Design review of a minibinder against a LuxR family regulator

The target was a LuxR family transcriptional regulator from Actinomycetes, possibly a single domain of the full protein. Its binding site was a largely nonpolar patch of strands bordered by loops rich in polar and charged residues.

Target sequence: METVALGALGERLSAEARSASSGRCAVTIHGGHIHSLRQTLIAVAAGHALDEHENTGEVTLQLIRGRARVVAGSDTVELAEGDYVVIPLQWDSFEALEDTVVLLTAAVRGKPA

Starting minibinder, 91 residues: SNLGNVTPEDIEEAAARAVEEQDLDSYLYLLAVLRAASESGREELLEMIEYLYYYYLFEFWIFKQVTDDPRAKEVLKEIIEVLREVKRRRQ

Predicted complex (target, then binder):
Amino acid sequence: METVALGALGERLSAEARSASSGRCAVTIHGGHIHSLRQTLIAVAAGHALDEHENTGEVTLQLIRGRARVVAGSDTVELAEGDYVVIPLQWDSFEALEDTVVLLTAAVRGKPA
Amino acid sequence: SNLGNVTPEDIEEAAARAVEEQDLDSYLYLLAVLRAASESGREELLEMIEYLYYYYLFEFWIFKQVTDDPRAKEVLKEIIEVLREVKRRRQ
């Protein structure tokens, strides 16, 4: 078993996001062709956003550091460090209120046998 | 379409290459293959595109978020749109 220090990795991604013209940086920490689970750590610089997304399966969001606002349909939530939310089939917006790092977990279909 | 006779294997290979290379050329190639396959209406190709929707949509969306190339962002947007449109047609 290998460990990943999400806090330290998130700090490095956040620094990279601040330098990127997109204001975003990501790394997939779990996934691949035999896995039905994808976990991606995403850093979003303050004032930047993630696009709307249509979920093909279950998605959860865990806020590792920072603060963000998420809109999904009629629901609006503000997330702080340590918060966790199950994302509905579609989210409309995600905005980083300060330099923010989130762990996204998505269920995907593996390649058919 | 200028792509001739696309196969399900061509579609899967183009998607895998886009994930491996993560560059504008691989995205453009994938989009061209997806458009040709979608326009053909052939059931086996549409089934493969639906598989890509479930398996790859999340990754292409991630790539769209993090690319600094506005051309790549636009092409990834179009790739995502083709996947979603084919899925809607089939359900």
């Amino acid at each position: 078993m290998e460990t990943v220090a999400l806090g330290a990795l998130g700090e490095r991604l956040s620094a990279e996001a601040r330098s990127a013209s997109s204001g975003r940086c990501a790394v997939t920490i779990h996934g691949g062709h035999i896995h039905s689970l994808r976990q991606t750590l995403i850093a979003v610089a303050a004032g930047h956003a993630l696009d709307e997304h249509e979920n093909t399966g279950e998605v959860t969001l865990q806020l590792i550091r920072g603060r963000a606002r998420v809109v999904a349909g009629s629901d609006t939530v503000e997330l702080a460090e340590g918060d966790y939310v199950v994302i509905p089939l579609q989210w409309d917006s995600f905005e980083a209120l300060e330099d923010t790092v989130v762990l996204l977990t998505a269920a995907v279909r593996g390649k058919p046998a | 379409s200028n792509l001739g006779n696309v196969t399900p294997e061509d579609i899967e290979e183009a998607a895998a290459r886009a994930v491996e290379e993560q560059d504008l050329d691989s995205y453009l190639y994938l989009l061209a293959v997806l458009r040709a396959a979608s326009e053909s209406g052939r059931e086996e190709l549409l089934e493969m595109i639906e598989y890509l929707y479930y398996y790859y949509l999340f990754e292409f969306w991630i790539f769209k978020q993090v690319t600094d190339d506005p051309r790549a962002k636009e092409v990834l947007k179009e790739i995502i749109e083709v996947l979603r449109e084919v899925k809607r047609r089939r359900q």

The binder's third helix lay across this site, with F58, W61 and I62 over a surface that included target T40, I42, L50, W91 and L104. Around it, the target presented an acidic loop carrying D51, E52 and E54, a basic side formed by R38, R109 and K111, and a small loop from A20 to S22. All structures and effects on binding were computed predictions, with nothing measured. Each design was made from the best one so far, called the baseline, and compared with it.

The first design carried E12→L in the binder's first helix, where the glutamate had formed a salt bridge with target K111. Predicted binding was essentially unchanged. The leucine found no lasting partner, which suggested that the salt bridge had contributed little, as is common for ion pairs exposed to water. The starting design remained the baseline.

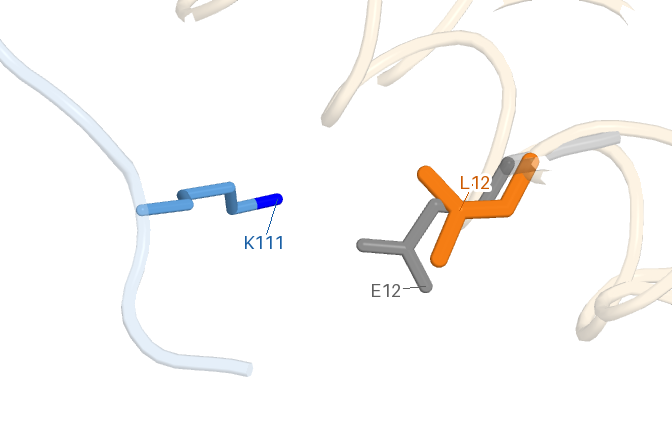
Binder E12→L beside target K111, with the old side chain in gray, the new one in orange and the target residue in blue. The close-ups each come from a single predicted structure, whose polar contacts are dashed; some don't hold up in repeat predictions, and the text doesn't count them.

A16→I/L28→A changed positions in the first and second helices, neither of which had been in steady contact with the target. The pair was predicted to strengthen binding and became the baseline. I16 now rested against target H33, while A28 stayed out of contact, and binder Y54 gained a hydrogen bond to target R109. The longer reach of isoleucine was a plausible cause, although neither substitution was tried alone.

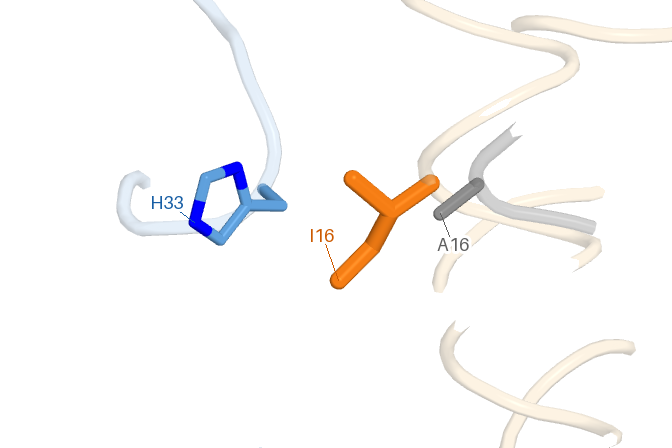
Binder A16→I with target H33.

Next came Y54→R/L57→M in the third helix. The tyrosine had leaned on and hydrogen-bonded to target R109, with a backbone hydrogen bond to target T56, and the leucine had touched target H53 and T56. The model showed no clear change in binding, and the pair was not kept. R54 held only the backbone bond, and M57 touched only target T56, so the lost contacts appeared dispensable in this setting.

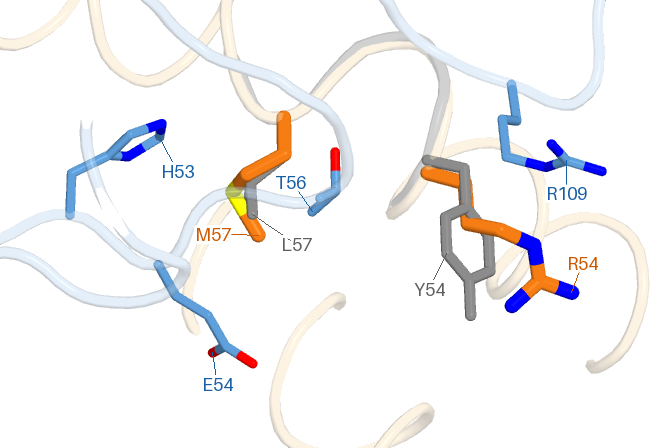
Binder Y54→R/L57→M with target H53, E54, T56 and R109.

L57→M was then made alone, again replacing the leucine that lay against target H53 and T56. It left predicted binding about level, and the baseline stood. Methionine kept the contact with target T56 but not H53, suggesting that a more flexible nonpolar chain could serve about as well here.

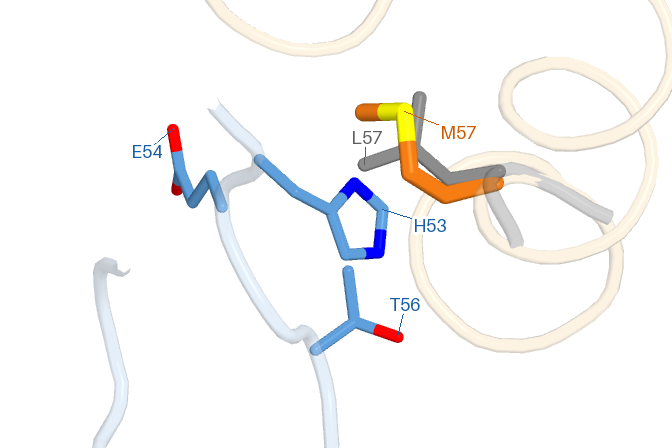
Binder L57→M with target H53, E54 and T56.

Y55→K replaced a tyrosine that lay among target H33, R38 and V108 to G110 and hydrogen-bonded to the target backbone at H33 and H35. The substitution was predicted neither to strengthen nor to weaken binding and was set aside. Lysine still touched target H33 and bonded to its backbone, and the binder's backbone bond to target R38 survived. A long hydrogen-bond donor could apparently stand in for the aromatic ring.

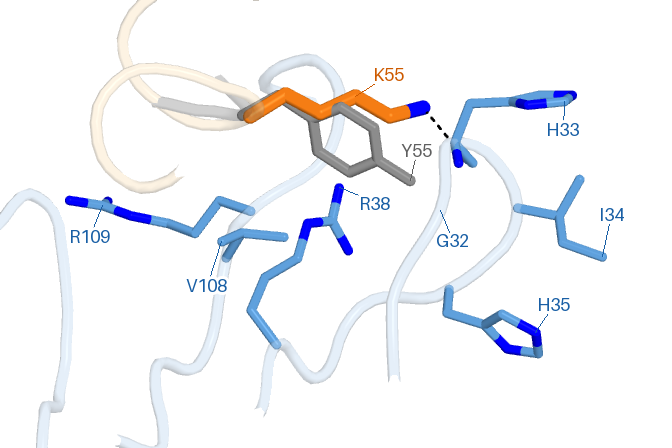
Binder Y55→K with the target's G32 to H35 loop, R38, V108 and R109.

In M48→Q/I62→W, the methionine had only grazed target K111, whereas the isoleucine sat on target T40 in the strands. This design was predicted to weaken binding greatly and was dropped. Q48 had no stable contact, and W62 reached target R24, C25, A26 and I42, while binder I16 lost target H33 and binder Y54 lost its backbone bond to target T56. The bulky indole may have shifted the helix in its seat, though the effect of Q48 was not separated.

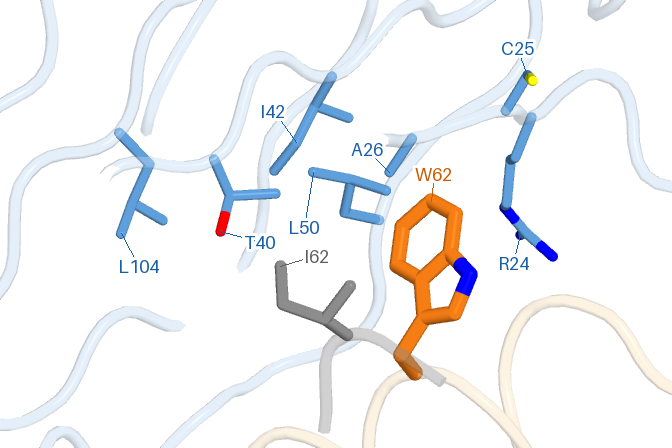
Binder I62→W with target R24, C25, A26, T40, I42, L50 and L104.

Y54→W exchanged the ring that touched and hydrogen-bonded to target R109 for a larger one. Computed binding hardly moved, so tyrosine stayed. Tryptophan lay against target T56 and R109 and kept the backbone bond to T56. With tyrosine, arginine and tryptophan faring alike, the position seemed tolerant of different large side chains.

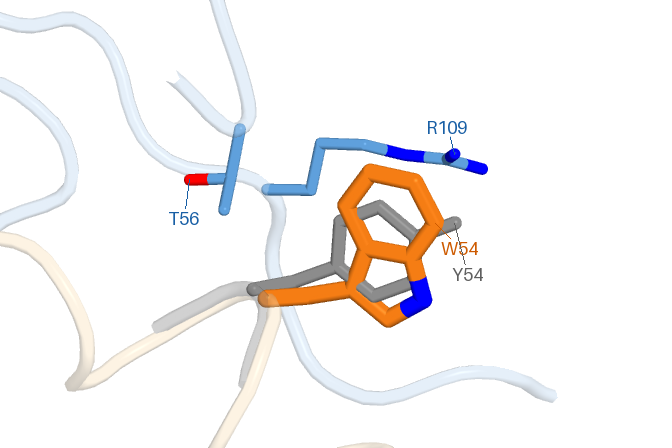
Binder Y54→W with target T56 and R109.

Y55→R/Q65→N altered the tyrosine between the target's H33 and R109 loops, along with a glutamine that touched target L50 and hydrogen-bonded to target D51 and R24. Together they were predicted to strengthen binding, and both entered the baseline. R55 hydrogen-bonded to the target backbone at H33, H35 and R109, as well as to target S36. N65 kept most of the glutamine's contacts but lost the bond to the D51 side chain. Arginine can donate hydrogen bonds in several directions, and tying the loops together may have outweighed repulsion from nearby target R38. The share due to N65 remained unknown.

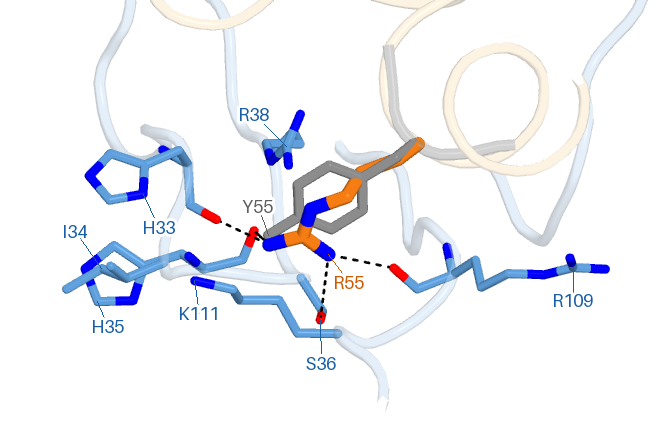
Binder Y55→R with target H33 to S36, R38, R109 and K111.

In the fourth helix, R84→E reversed the charge of an arginine that formed salt bridges with target E52 and E54. The predicted effect on binding was negligible, and arginine was retained. The glutamate sat close to the like-charged target E54, which also lost its hydrogen bond from binder Y53. These contacts did not explain why the reversal was tolerated.

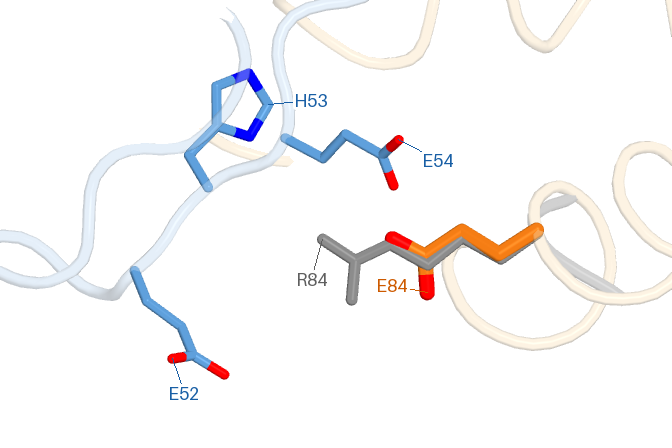
Binder R84→E with target E52, H53 and E54.

I16→T/Y53→Q replaced the isoleucine on target H33 and a tyrosine that covered target E54 and T56 while hydrogen-bonding to E54. Much weaker binding was predicted, and the baseline was unchanged. T16 only brushed target H33, and Q53 kept target T56 but no longer engaged E54. Binder R55 also lost its bond to target S36. Smaller, polar side chains probably loosened the fit on both sides of the site, but the loss could not be assigned to either one.

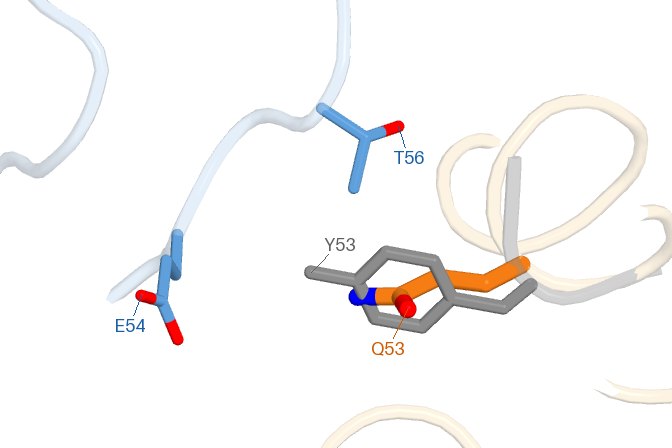
Binder Y53→Q with target E54 and T56.

E59→D shortened the acidic side chain that lay against target R38 and formed a salt bridge with it. This single substitution was predicted to strengthen binding and was carried forward. Aspartate preserved the same pairing, and new contacts appeared nearby: binder E20 and Y56 engaged target H33, and the backbones of binder Y54 and target R109 became hydrogen-bonded. Holding the charge on a chain shorter by one methylene probably let the neighboring surfaces settle closer.

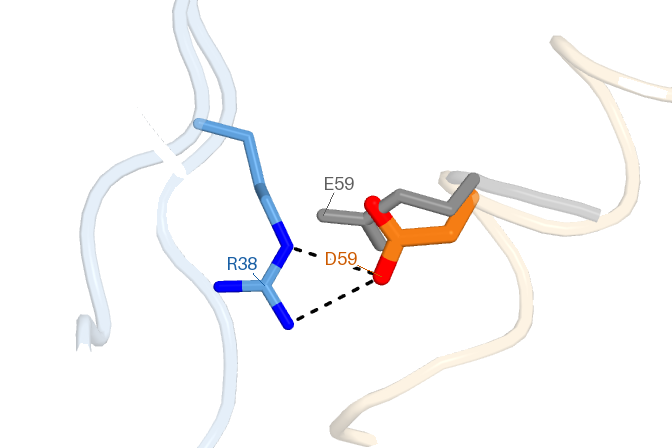
Binder E59→D with target R38.

L57→N/K87→A changed the leucine on target H53 and T56 and a fourth-helix lysine with no regular partner. Binding was predicted to stay much the same, and neither substitution was adopted. N57 touched only target T56. Binder R84 lost its salt bridge to target E52 while binder R88 gained one to target E54, so the changes along the acidic loop may have offset each other.

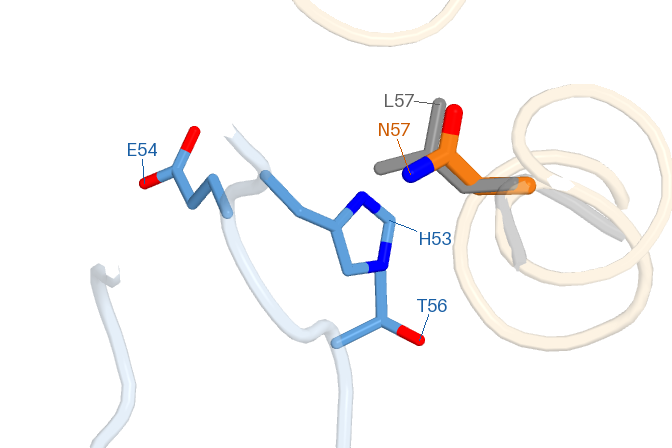
Binder L57→N with target H53, E54 and T56.

R55→E/D68→N replaced the arginine linking the target's H33 and R109 loops and a loop aspartate that touched target A20 and S21 and hydrogen-bonded to S21 and S22. The combination was predicted to weaken binding and was not kept. E55 formed a salt bridge with target R38 but gave up the arginine's bonds to the loops. N68 retained the serine hydrogen bonds with less close contact. Glutamate cannot donate to backbone carbonyls, which may have cost more than the new ion pair returned, although N68 could also have contributed.

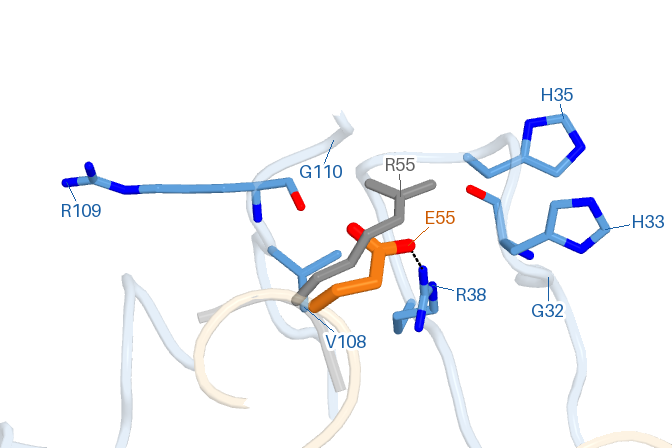
Binder R55→E with target G32, H33, H35, R38 and V108 to G110.

D23→S/L52→V involved a loop position and a third-helix position, both without sustained target contact. Predicted binding remained comparable to the baseline, which was kept. Neither new residue engaged the target and the interface contacts were unaltered, consistent with both positions lying outside the binding surface.

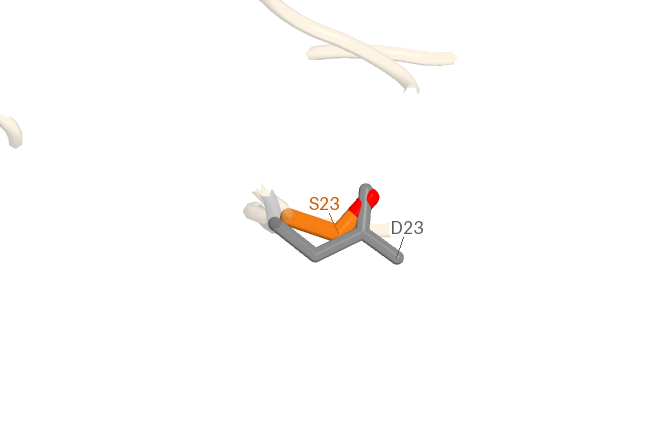
Binder D23→S, with no target residue near enough to be drawn.

Y53→R/F58→L exchanged two aromatic residues, the tyrosine on target E54 and T56 and the phenylalanine seated against target R38, L104 and A106. The prediction was for weaker binding, so both rings stayed. R53 formed a salt bridge with target E54 and still touched T56, while L58 met target H53 and L104 but no longer reached R38 or A106. Leucine may have filled the space over the strands less completely, and an ion pair may not have replaced the tyrosine's broad face, but the two effects were not separated.

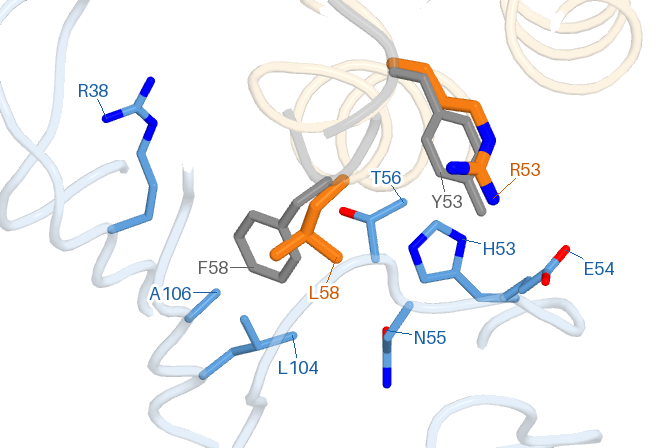
Binder Y53→R/F58→L with target R38, H53 to T56, L104 and A106.

Y51→D/V66→Q acted on opposite ends of the interface, where the tyrosine lay against target R109 and P112 and the valine against target R24 and C25. It was predicted to weaken binding sharply and was discarded. D51 touched target G110 and bonded to the backbone of target K111, Q66 moved to target A26, and binder Y54 lost its hold on target R109. New polar contacts, including a salt bridge from binder E47 to target K111, seemingly could not make up for lost nonpolar contact at one or both ends.

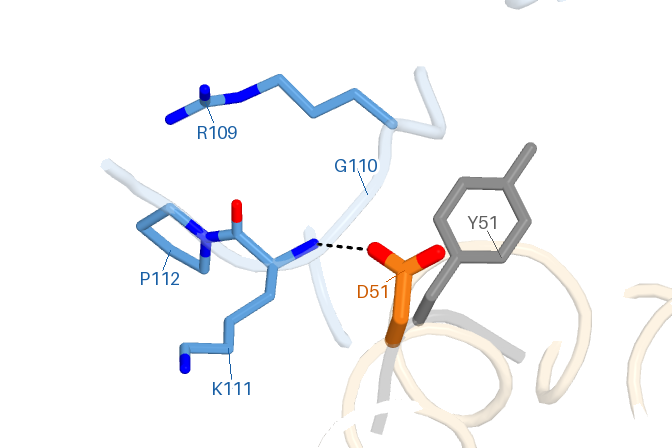
Binder Y51→D with target R109 to P112.

K64→T replaced a third-helix lysine that formed a salt bridge with target D51. No appreciable difference in binding was predicted, and lysine remained. Threonine scarcely reached D51, suggesting that this was another peripheral ion pair of little net value.

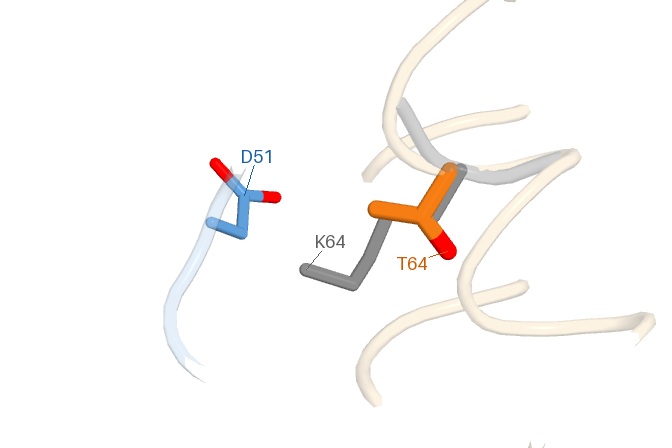
Binder K64→T with target D51.

F58→D/D68→N changed the phenylalanine on target R38, L104 and A106 and the aspartate at the target's A20 to S22 loop. Binding was predicted to weaken, and the baseline held. D58 formed a salt bridge with target R38 and a hydrogen bond with target H53 but left L104 and A106, while N68 again kept the serine bonds. Binder Y53 also lost contact with target E54. Placing a charge where a ring had covered nonpolar surface was a likely cost, though D68→N was never tried alone.

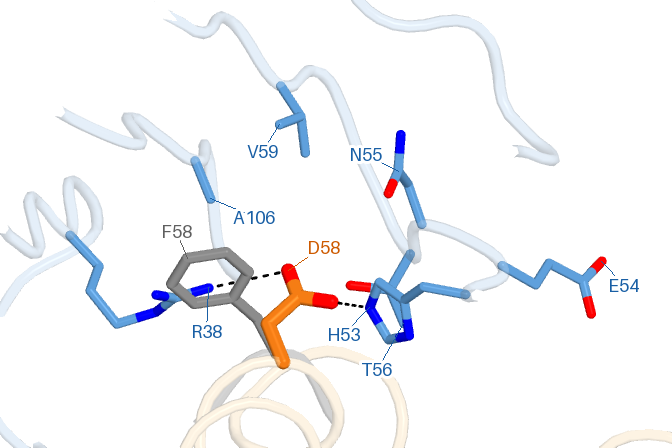
Binder F58→D with target R38, H53 to T56, V59 and A106.

The best design overall carried A16→I/L28→A/Y55→R/E59→D/Q65→N. It was predicted to bind far more strongly than the starting design, and its interface was modelled with confidence.

Final sequence: SNLGNVTPEDIEEAAIRAVEEQDLDSYAYLLAVLRAASESGREELLEMIEYLYYRYLFDFWIFKNVTDDPRAKEVLKEIIEVLREVKRRRQ

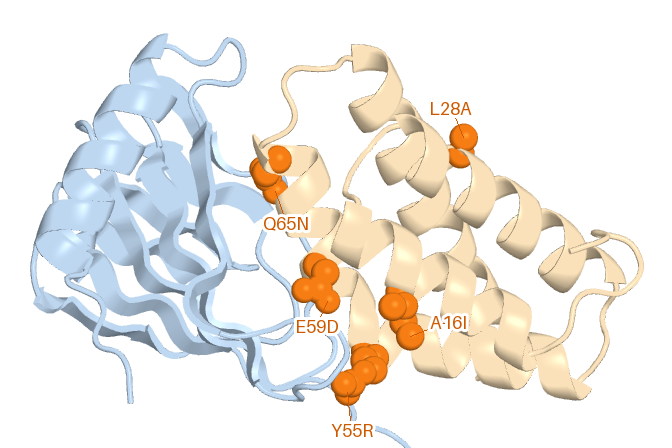
The final complex, with the target in pale blue, the binder in pale orange and the side chains that differ from the start as orange spheres.

For this target, the predictions favored a helix with a closely fitting nonpolar face: binder F58 over target L104 and A106, and the moderately sized I62 over target T40 and I42. Binder W61 sat among target L50, H53, W91 and L104, but was never varied. Around that core, they favored keeping aromatic rings at binder positions 51 and 53 and branched nonpolar residues at 16 and 66. Because the evidence for these preferences came from paired substitutions, each individual assignment remained tentative.

At the polar border, the clearest predicted preference was for aspartate over glutamate at binder position 59, facing target R38. Arginine at binder position 55, donating hydrogen bonds to the target's loop backbones, was favored together with asparagine at 65, and the best design retained D68 at the target's serine loop. Binder positions 54 and 57 and the outer salt bridges from 12, 64 and 84 tolerated the changes tried. The predictions argued against designs that put a bulky ring at binder position 62, placed an acid at 51, 55 or 58, or traded close nonpolar contact for an extra salt bridge.